# Substitutions in a minibinder against a Legionella cupin domain

The target is a cupin domain from Legionella.

Target sequence: MSYALNPKVSLKKVEKISNELKVYPIDFTKHVPFAATFFHLQPGGKTPLDFHIEKECWMVLQGSGILIYEGSFYHLVRQNIFYFDSYKKHQLVNNSQEVLIVCSWYWQEP

Starting minibinder, 66 residues: MLEEFIELFKESGSGSISDIMKYAIQYFLSLIENTSSPEDFLKAFEKAIRFAEKLEKIRKKYKWLQ

The two are predicted to dock like this:
Amino acid sequence: MSYALNPKVSLKKVEKISNELKVYPIDFTKHVPFAATFFHLQPGGKTPLDFHIEKECWMVLQGSGILIYEGSFYHLVRQNIFYFDSYKKHQLVNNSQEVLIVCSWYWQEP
Amino acid sequence: MLEEFIELFKESGSGSISDIMKYAIQYFLSLIENTSSPEDFLKAFEKAIRFAEKLEKIRKKYKWLQ
């Protein structure tokens, strides 16, 4: 019996947000009320300053960086987890010499 | 571990999407805690995704919002 639970990580096209930021959306096999991505942030790069209705959680998989969250600064390193409630402003800056890889989960709570 | 998380999810009583994310992310963290390989990160992420899908099925079966 073949093992059917091995989907590709890059199941949708890579979304290049800038020269420094690439986002890899993840396909779920079912219609679910949440989503997930990886994103890769190159040294010296930053994500857009963002806020949105979706609640979101970041987990650092590789590298380190500075999270700017609602005006405060947090140093994020591998396995750190940070939760953003709806509409909270967030931006990530890669102030290191390594690629910063983050797993993101986001959802709306009805 | 998975059964423990499933029981905690059921016991939360909220049946919320945020609870699914909480337990799926905790499971993912447990899987990557001792890995250093990018391939292992991908495998762990796939497992956490499938677990999140399982919790959504459970959420829909139980009317926790009543």

Nothing here is measured: the structures and the outcomes alike are computed predictions.

## p.Ile17Val and p.Phe28Gln

The variant with p.Ile17Val and p.Phe28Gln ranks far lower than the starting design and cannot be placed reliably on the target. Both sites lie in binder helix 2, where Ile17 rests against target Pro33, Trp107 and Pro110, and Phe28 covers target Met59, Leu61 and Cys103. Valine removes a carbon and glutamine brings an amide to a nonpolar patch, so either could be responsible.

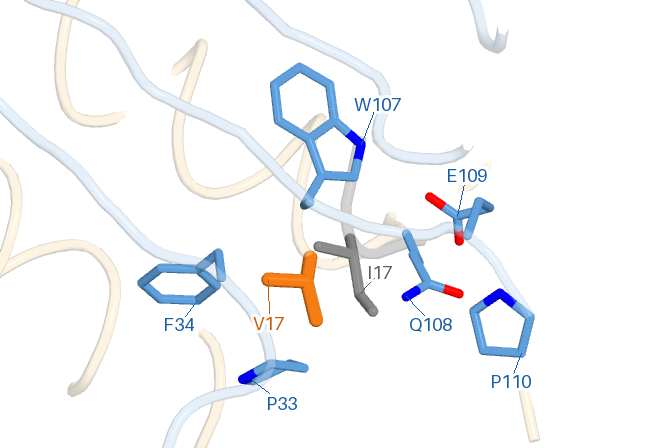
Binder p.Ile17Val, laid onto the earlier pose near target Pro33, Trp107 and Pro110, with the old side chain gray, the new one orange and target residues blue. Here and below, any dashes link polar atoms that lie close in one sampled model; the text goes by what most predictions agree on, which may be fewer bonds.

## p.Phe28His and p.Glu33Ser

Together, p.Phe28His and p.Glu33Ser are predicted to be severely damaging, leaving the binding mode uncertain. Histidine keeps a ring, but a smaller, more polar one that probably suits target Met59 and Leu61 poorly. Binder Glu33 has a backbone hydrogen bond with target Gln79 that serine could in principle keep, though the two effects cannot be separated.

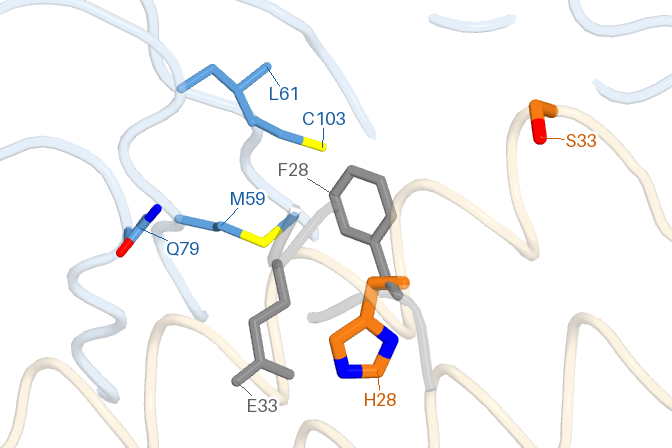
Binder p.Phe28His and p.Glu33Ser with target Met59, Leu61, Gln79 and Cys103.

## p.Ile17Tyr

Alone, p.Ile17Tyr underperforms badly in silico, and no dependable complex emerges. Binder Ile17 sits among target Pro33, Trp107 and Pro110 while making a backbone hydrogen bond with target Glu109. This niche seems sensitive to shape, and a long, flat phenol is a poor copy of isoleucine.

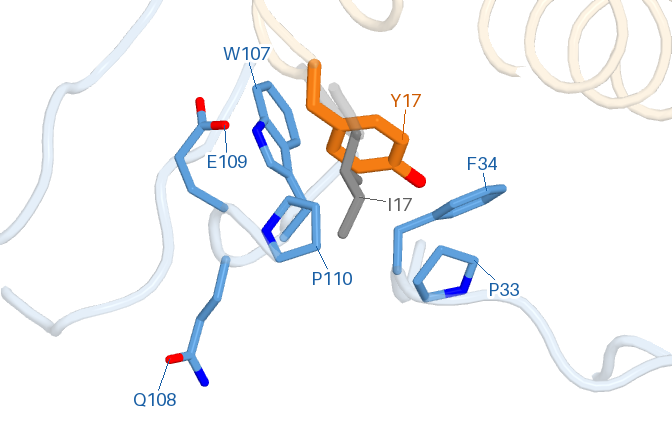
Binder p.Ile17Tyr beside target Pro33, Trp107, Glu109 and Pro110.

## p.Glu53Leu

With p.Glu53Leu, in binder helix 3, the design ranks lower. Glutamate lies against target Lys30, whereas leucine meets target Leu5, Pro7 and Val32. Binder Ala24 and Leu29 also gain contacts, with target Trp105 and Ile81 respectively. Losing an acid beside a lysine may cost something in this setting, but the contacts give no clear explanation.

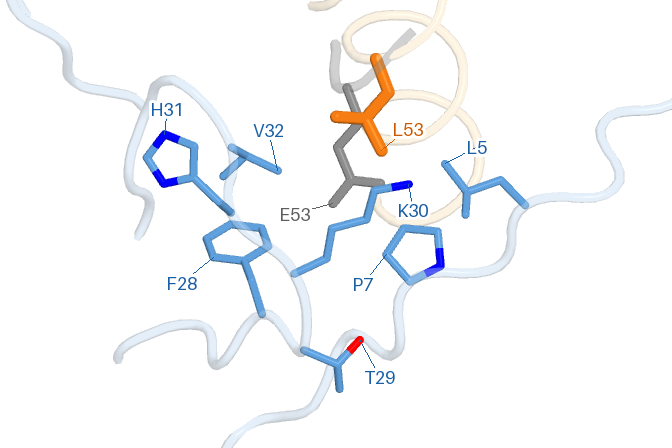
Binder p.Glu53Leu with target Leu5, Pro7, Lys30 and Val32.

## p.Met21Trp

The substitution p.Met21Trp is predicted to be highly damaging, and the model cannot settle on a placement. Binder Met21, in helix 2, nestles among target Phe34, Trp105 and Trp107. A flexible thioether can mold itself to those rings, while a rigid indole probably needs more room than they leave.

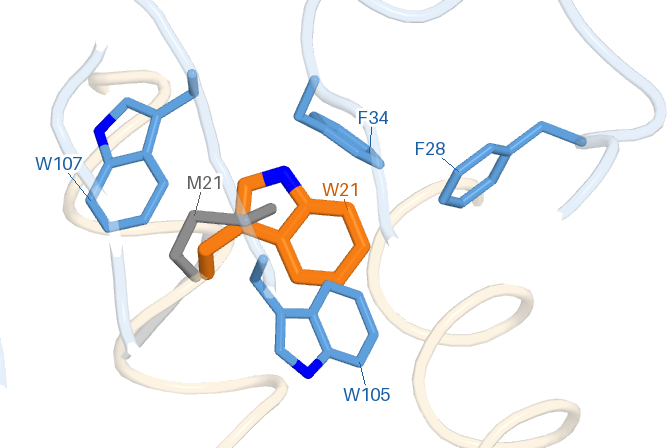
Binder p.Met21Trp laid onto the earlier pose among target Phe34, Trp105 and Trp107.

## p.Ser18Phe and p.Glu56Val

Combining p.Ser18Phe with p.Glu56Val gives a variant that ranks much lower and has no trustworthy orientation. Binder Ser18 hydrogen-bonds to target Trp107 and Glu109, and phenylalanine trades its hydroxyl for considerable bulk. Binder Glu56 leans on target Pro33, which the shorter, less helix-friendly valine might miss. Either change could account for the drop.

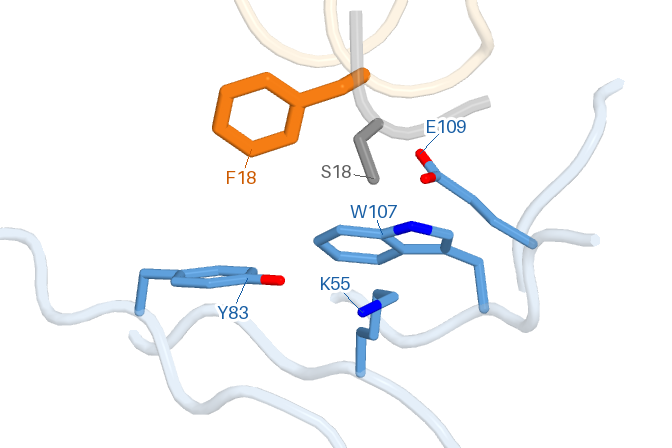
Binder p.Ser18Phe near target Lys55, Tyr83, Trp107 and Glu109.

## p.Phe45Tyr and p.Glu53Leu

The pair p.Phe45Tyr and p.Glu53Leu underperforms the starting design in silico. Binder Phe45, in helix 3, fits against target Ile26, Ala36, Phe38, Cys103 and Trp105. Tyrosine keeps only the last two as packing partners, adding hydrogen bonds to target Trp105 and the backbone of target Thr37 and Ser104. Binder Leu53 now meets target Phe28, Val32 and Phe34, while helix 2 gains some contacts and loses others. Since p.Glu53Leu ranks lower by itself, the hydroxyl's effect is unclear.

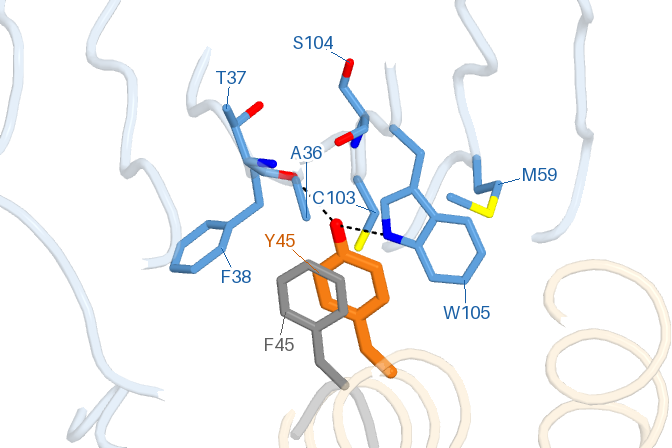
Binder p.Phe45Tyr with target Thr37, Phe38, Cys103, Ser104 and Trp105.

## p.Phe28Tyr, p.Glu46Arg and p.Glu53Asp

A variant carrying p.Phe28Tyr, p.Glu46Arg and p.Glu53Asp ranks far lower, with its docking unresolved. Tyrosine would bring a hydroxyl toward target Met59, Leu61 and Cys103, again adding polarity to that patch. However, arginine also reverses a charge that grazes target Pro7, and aspartate shortens the acid beside target Lys30, so the cause remains open.

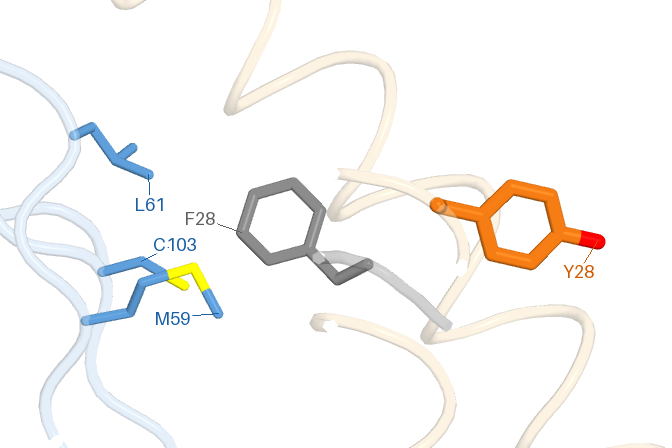
Binder p.Phe28Tyr laid onto the earlier pose by target Met59, Leu61 and Cys103.

## p.Ala52Leu and p.Glu56Gln

The helix 3 substitutions p.Ala52Leu and p.Glu56Gln are predicted to be very damaging in combination, and yield no credible complex. Binder Ala52 already reaches target Phe34 with just a methyl group, so leucine may crowd it. Glutamine preserves the size of binder Glu56 beside target Pro33, but the lost charge could matter too.

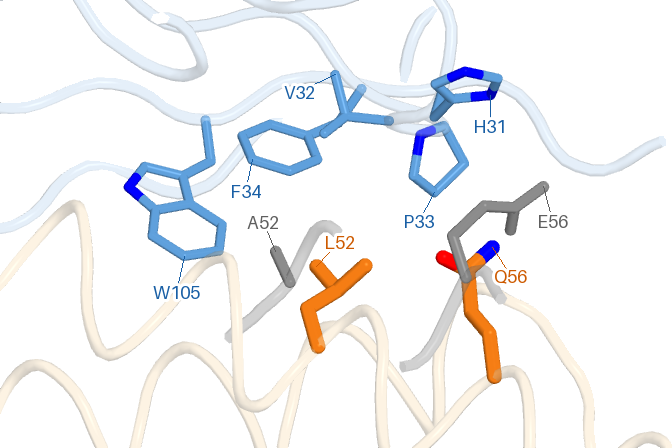
Binder p.Ala52Leu and p.Glu56Gln near target Val32, Pro33 and Phe34.

## p.Ser16Phe and p.Leu29His

With p.Ser16Phe and p.Leu29His, the binder ranks lower. Loop position 16 only brushes target Glu109, before and after. Binder His29 keeps leucine's contacts with target Met59 and Gln79, adds target Ile81, and hydrogen-bonds to the Gln79 backbone. The binder shifts, though, and its Glu33 loses a backbone bond to target Gln79, which may offset those gains.

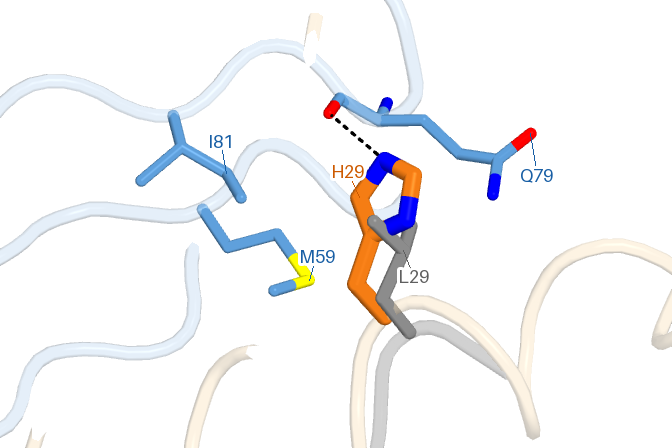
Binder p.Leu29His with target Met59, Gln79 and Ile81.

## p.Glu46Ile

The single change p.Glu46Ile underperforms by a wide margin in silico, leaving the binder's position in doubt. Binder Glu46 makes only glancing contact with target Pro7, which does not explain such a fall. A charged, helix-favoring residue may suit this probably exposed site better than a branched hydrocarbon.

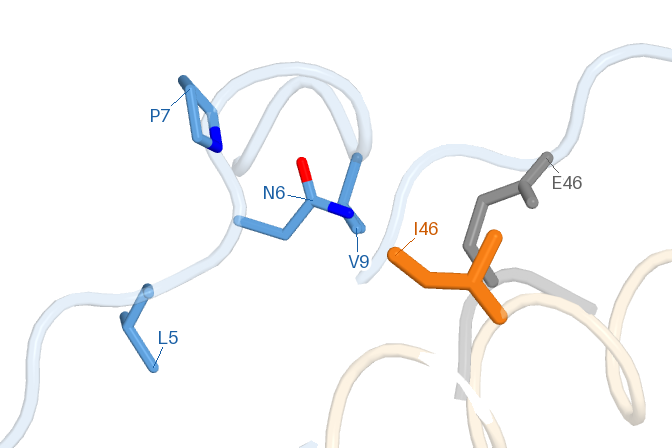
Binder p.Glu46Ile near target Leu5, Pro7 and Val9.

## p.Ser18Thr

The substitution p.Ser18Thr is predicted to be advantageous, and this variant becomes the current lead. Threonine retains serine's hydrogen bonds to target Trp107 and Glu109, along with its contact with the tryptophan. Farther along helix 2, binder Ile32 now reaches target Met59. The added methyl may steady the hydroxyl or improve the local fit.

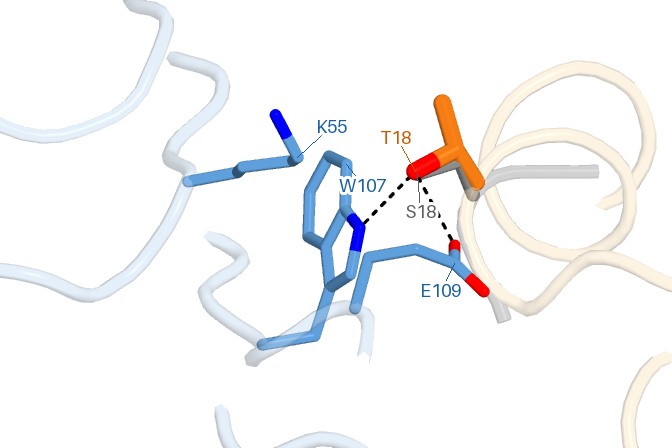
Binder p.Ser18Thr with target Lys55, Trp107 and Glu109.

## p.Ser16Leu, p.Ile17Leu and p.Leu29Arg

Adding p.Ser16Leu, p.Ile17Leu and p.Leu29Arg to the current lead ranks far lower and gives no reliable arrangement. Leucine replaces a small polar residue on the fringe of target Glu109 and reshapes the side chain against target Pro33, Trp107 and Pro110. Arginine brings a bulky charged group to target Met59 and Gln79. None can be singled out here.

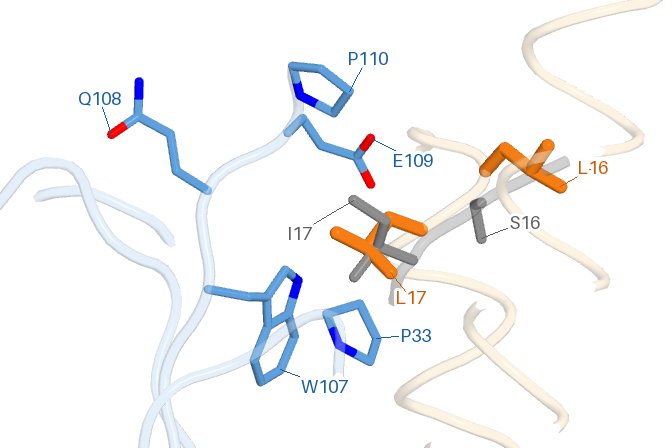
Binder p.Ile17Leu and p.Ser16Leu near target Pro33, Trp107, Glu109 and Pro110.

## p.Lys54Glu

The charge reversal p.Lys54Glu is predicted to be strongly damaging. Neither side chain at this helix 3 position has a lasting target contact, and binder Leu42 merely exchanges target Val9 for Phe38. The interface does not explain the result, although glutamate could repel nearby binder acids such as Glu53.

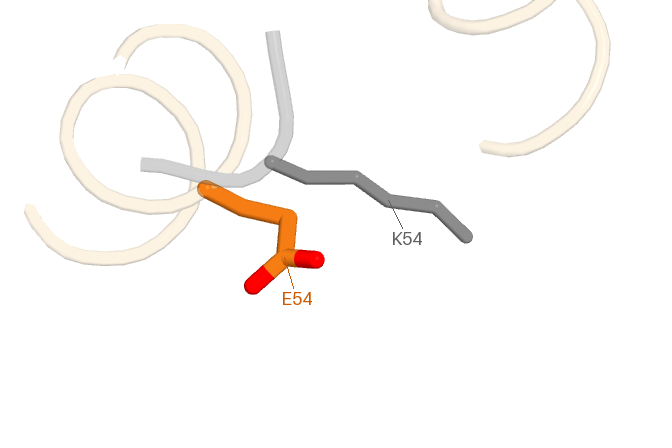
Binder p.Lys54Glu, with no target residue close enough to draw.

## p.Leu29Lys and p.Ile49Thr

Together, p.Leu29Lys and p.Ile49Thr outperform the current lead in silico, and both are carried forward. Binder Lys29 keeps the contact with target Met59, as its long aliphatic stem allows, and hydrogen-bonds to the target Gln79 backbone. Binder Thr49 stays against target Phe34 but swaps target Phe28 for Val32.

Binder Glu33 gains a backbone bond with target Arg78, while binder Phe28 and Ile32 lose target Cys103 and Met59 respectively. Neither substitution can take sole credit, and His29 also bonds to that backbone in a lower-ranking variant.

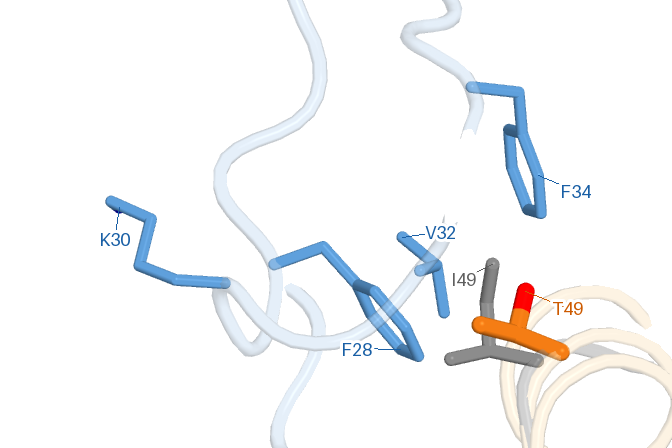
Binder p.Ile49Thr with target Phe28, Val32 and Phe34.

## p.Ile17Leu

By itself, p.Ile17Leu ranks much lower than the current lead. Leucine keeps target Pro33, Trp107 and Pro110 as neighbors, as well as the backbone bond with target Glu109. Elsewhere some contacts appear, while binder Glu33 loses target Arg78 and binder Leu42 loses target Phe38. With the local partners unchanged, the likeliest inference is that isoleucine's exact branching matters.

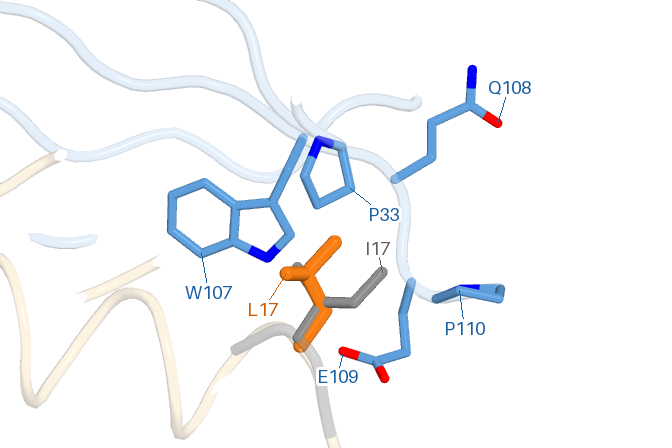
Binder p.Ile17Leu among target Pro33, Trp107, Glu109 and Pro110.

## p.Lys22Arg, p.Ile32Thr and p.Glu53Leu

The variant with p.Lys22Arg, p.Ile32Thr and p.Glu53Leu ranks higher and becomes the current lead. Binder Arg22 reaches target Tyr83, where lysine has no persistent partner, and guanidinium groups pair well with aromatic rings. Binder Thr32 keeps the backbone bond with target Arg78 and adds hydrogen bonds to target Gln79, although binder Lys29 loses one there.

Binder Leu53 touches target Val32, as Glu53 does in the preceding lead. Leucine may be easier to accept now that glutamate no longer lies against target Lys30, or the other substitutions may simply outweigh its cost.

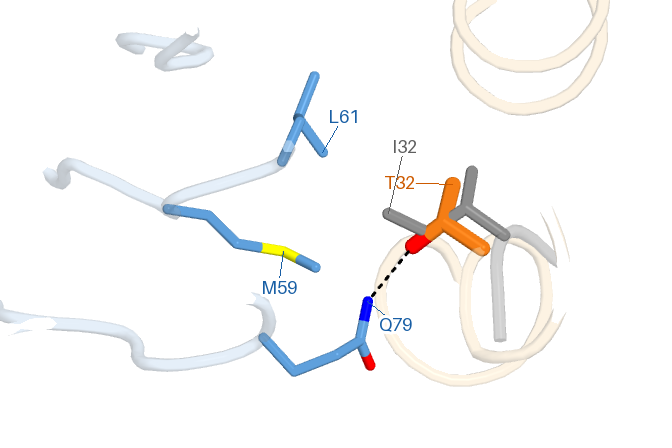
Binder p.Ile32Thr with target Met59, Leu61 and Gln79.

## p.Tyr23Phe, p.Lys54Glu and p.Glu56Leu

Introducing p.Tyr23Phe, p.Lys54Glu and p.Glu56Leu makes the design underperform heavily in silico. Binder positions 23 and 54 stay clear of the target, and Leu56 keeps glutamate's contact with target Pro33. Binder Ile17, however, slips off target Pro33 and Pro110 toward Glu109. Because p.Lys54Glu is very damaging alone in an earlier lead, it could account for much of this.

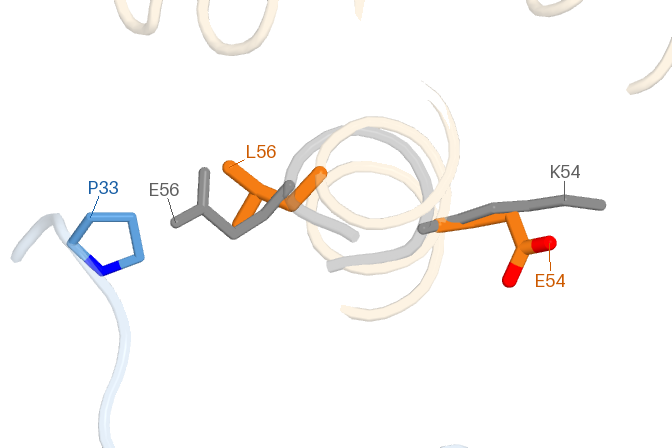
Binder p.Glu56Leu and p.Lys54Glu, with target Pro33.

## The final design and what the target asks for

The best design overall carries p.Ser18Thr, p.Lys22Arg, p.Leu29Lys, p.Ile32Thr, p.Ile49Thr and p.Glu53Leu. It ranks far higher than the start, and its interface is predicted with confidence.

Final sequence: MLEEFIELFKESGSGSITDIMRYAIQYFKSLTENTSSPEDFLKAFEKATRFALKLEKIRKKYKWLQ

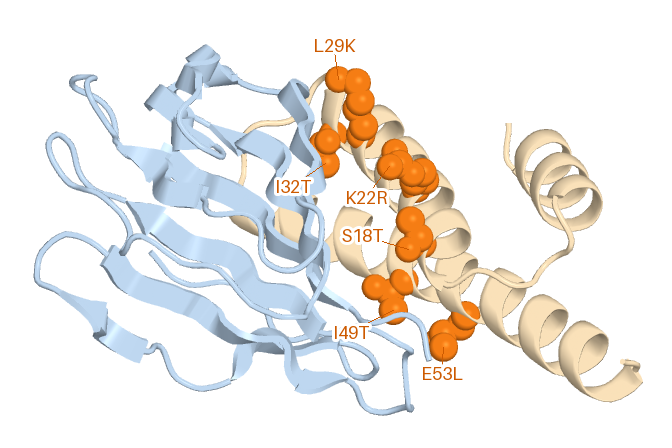
The final complex, with the target pale blue, the binder pale orange and the side chains that differ from the start as orange spheres.

The predictions favor a nonpolar core on binder helices 2 and 3, covering the target's strands around Trp105. Flexible Met21 fits among target Phe34, Trp105 and Trp107, Ile25 meets target Cys57, Ile81, Tyr83 and Trp105, and Phe28 and Phe45 supply broad aromatic faces. Every variant with a more polar residue at binder position 28 or 45 ranks lower, though each includes other changes.

At the start of helix 2, the models prefer isoleucine specifically at position 17, and a small hydroxyl side chain, best threonine, at 18 for target Trp107 and Glu109. Toward its other end, they favor binder Lys29 and Thr32 hydrogen-bonding along target Arg78 and Gln79. These two, like binder Arg22, Thr49 and Leu53, have support only in combinations, and Leu53 alone ranks lower in the starting design.

The predictions argue against bulky rings at binder positions 17 and 21, and possibly against enlarging Ala52 or replacing Glu56. They also favor keeping binder Glu46 and Lys54, where single substitutions are very damaging in silico despite little or no contact with the target.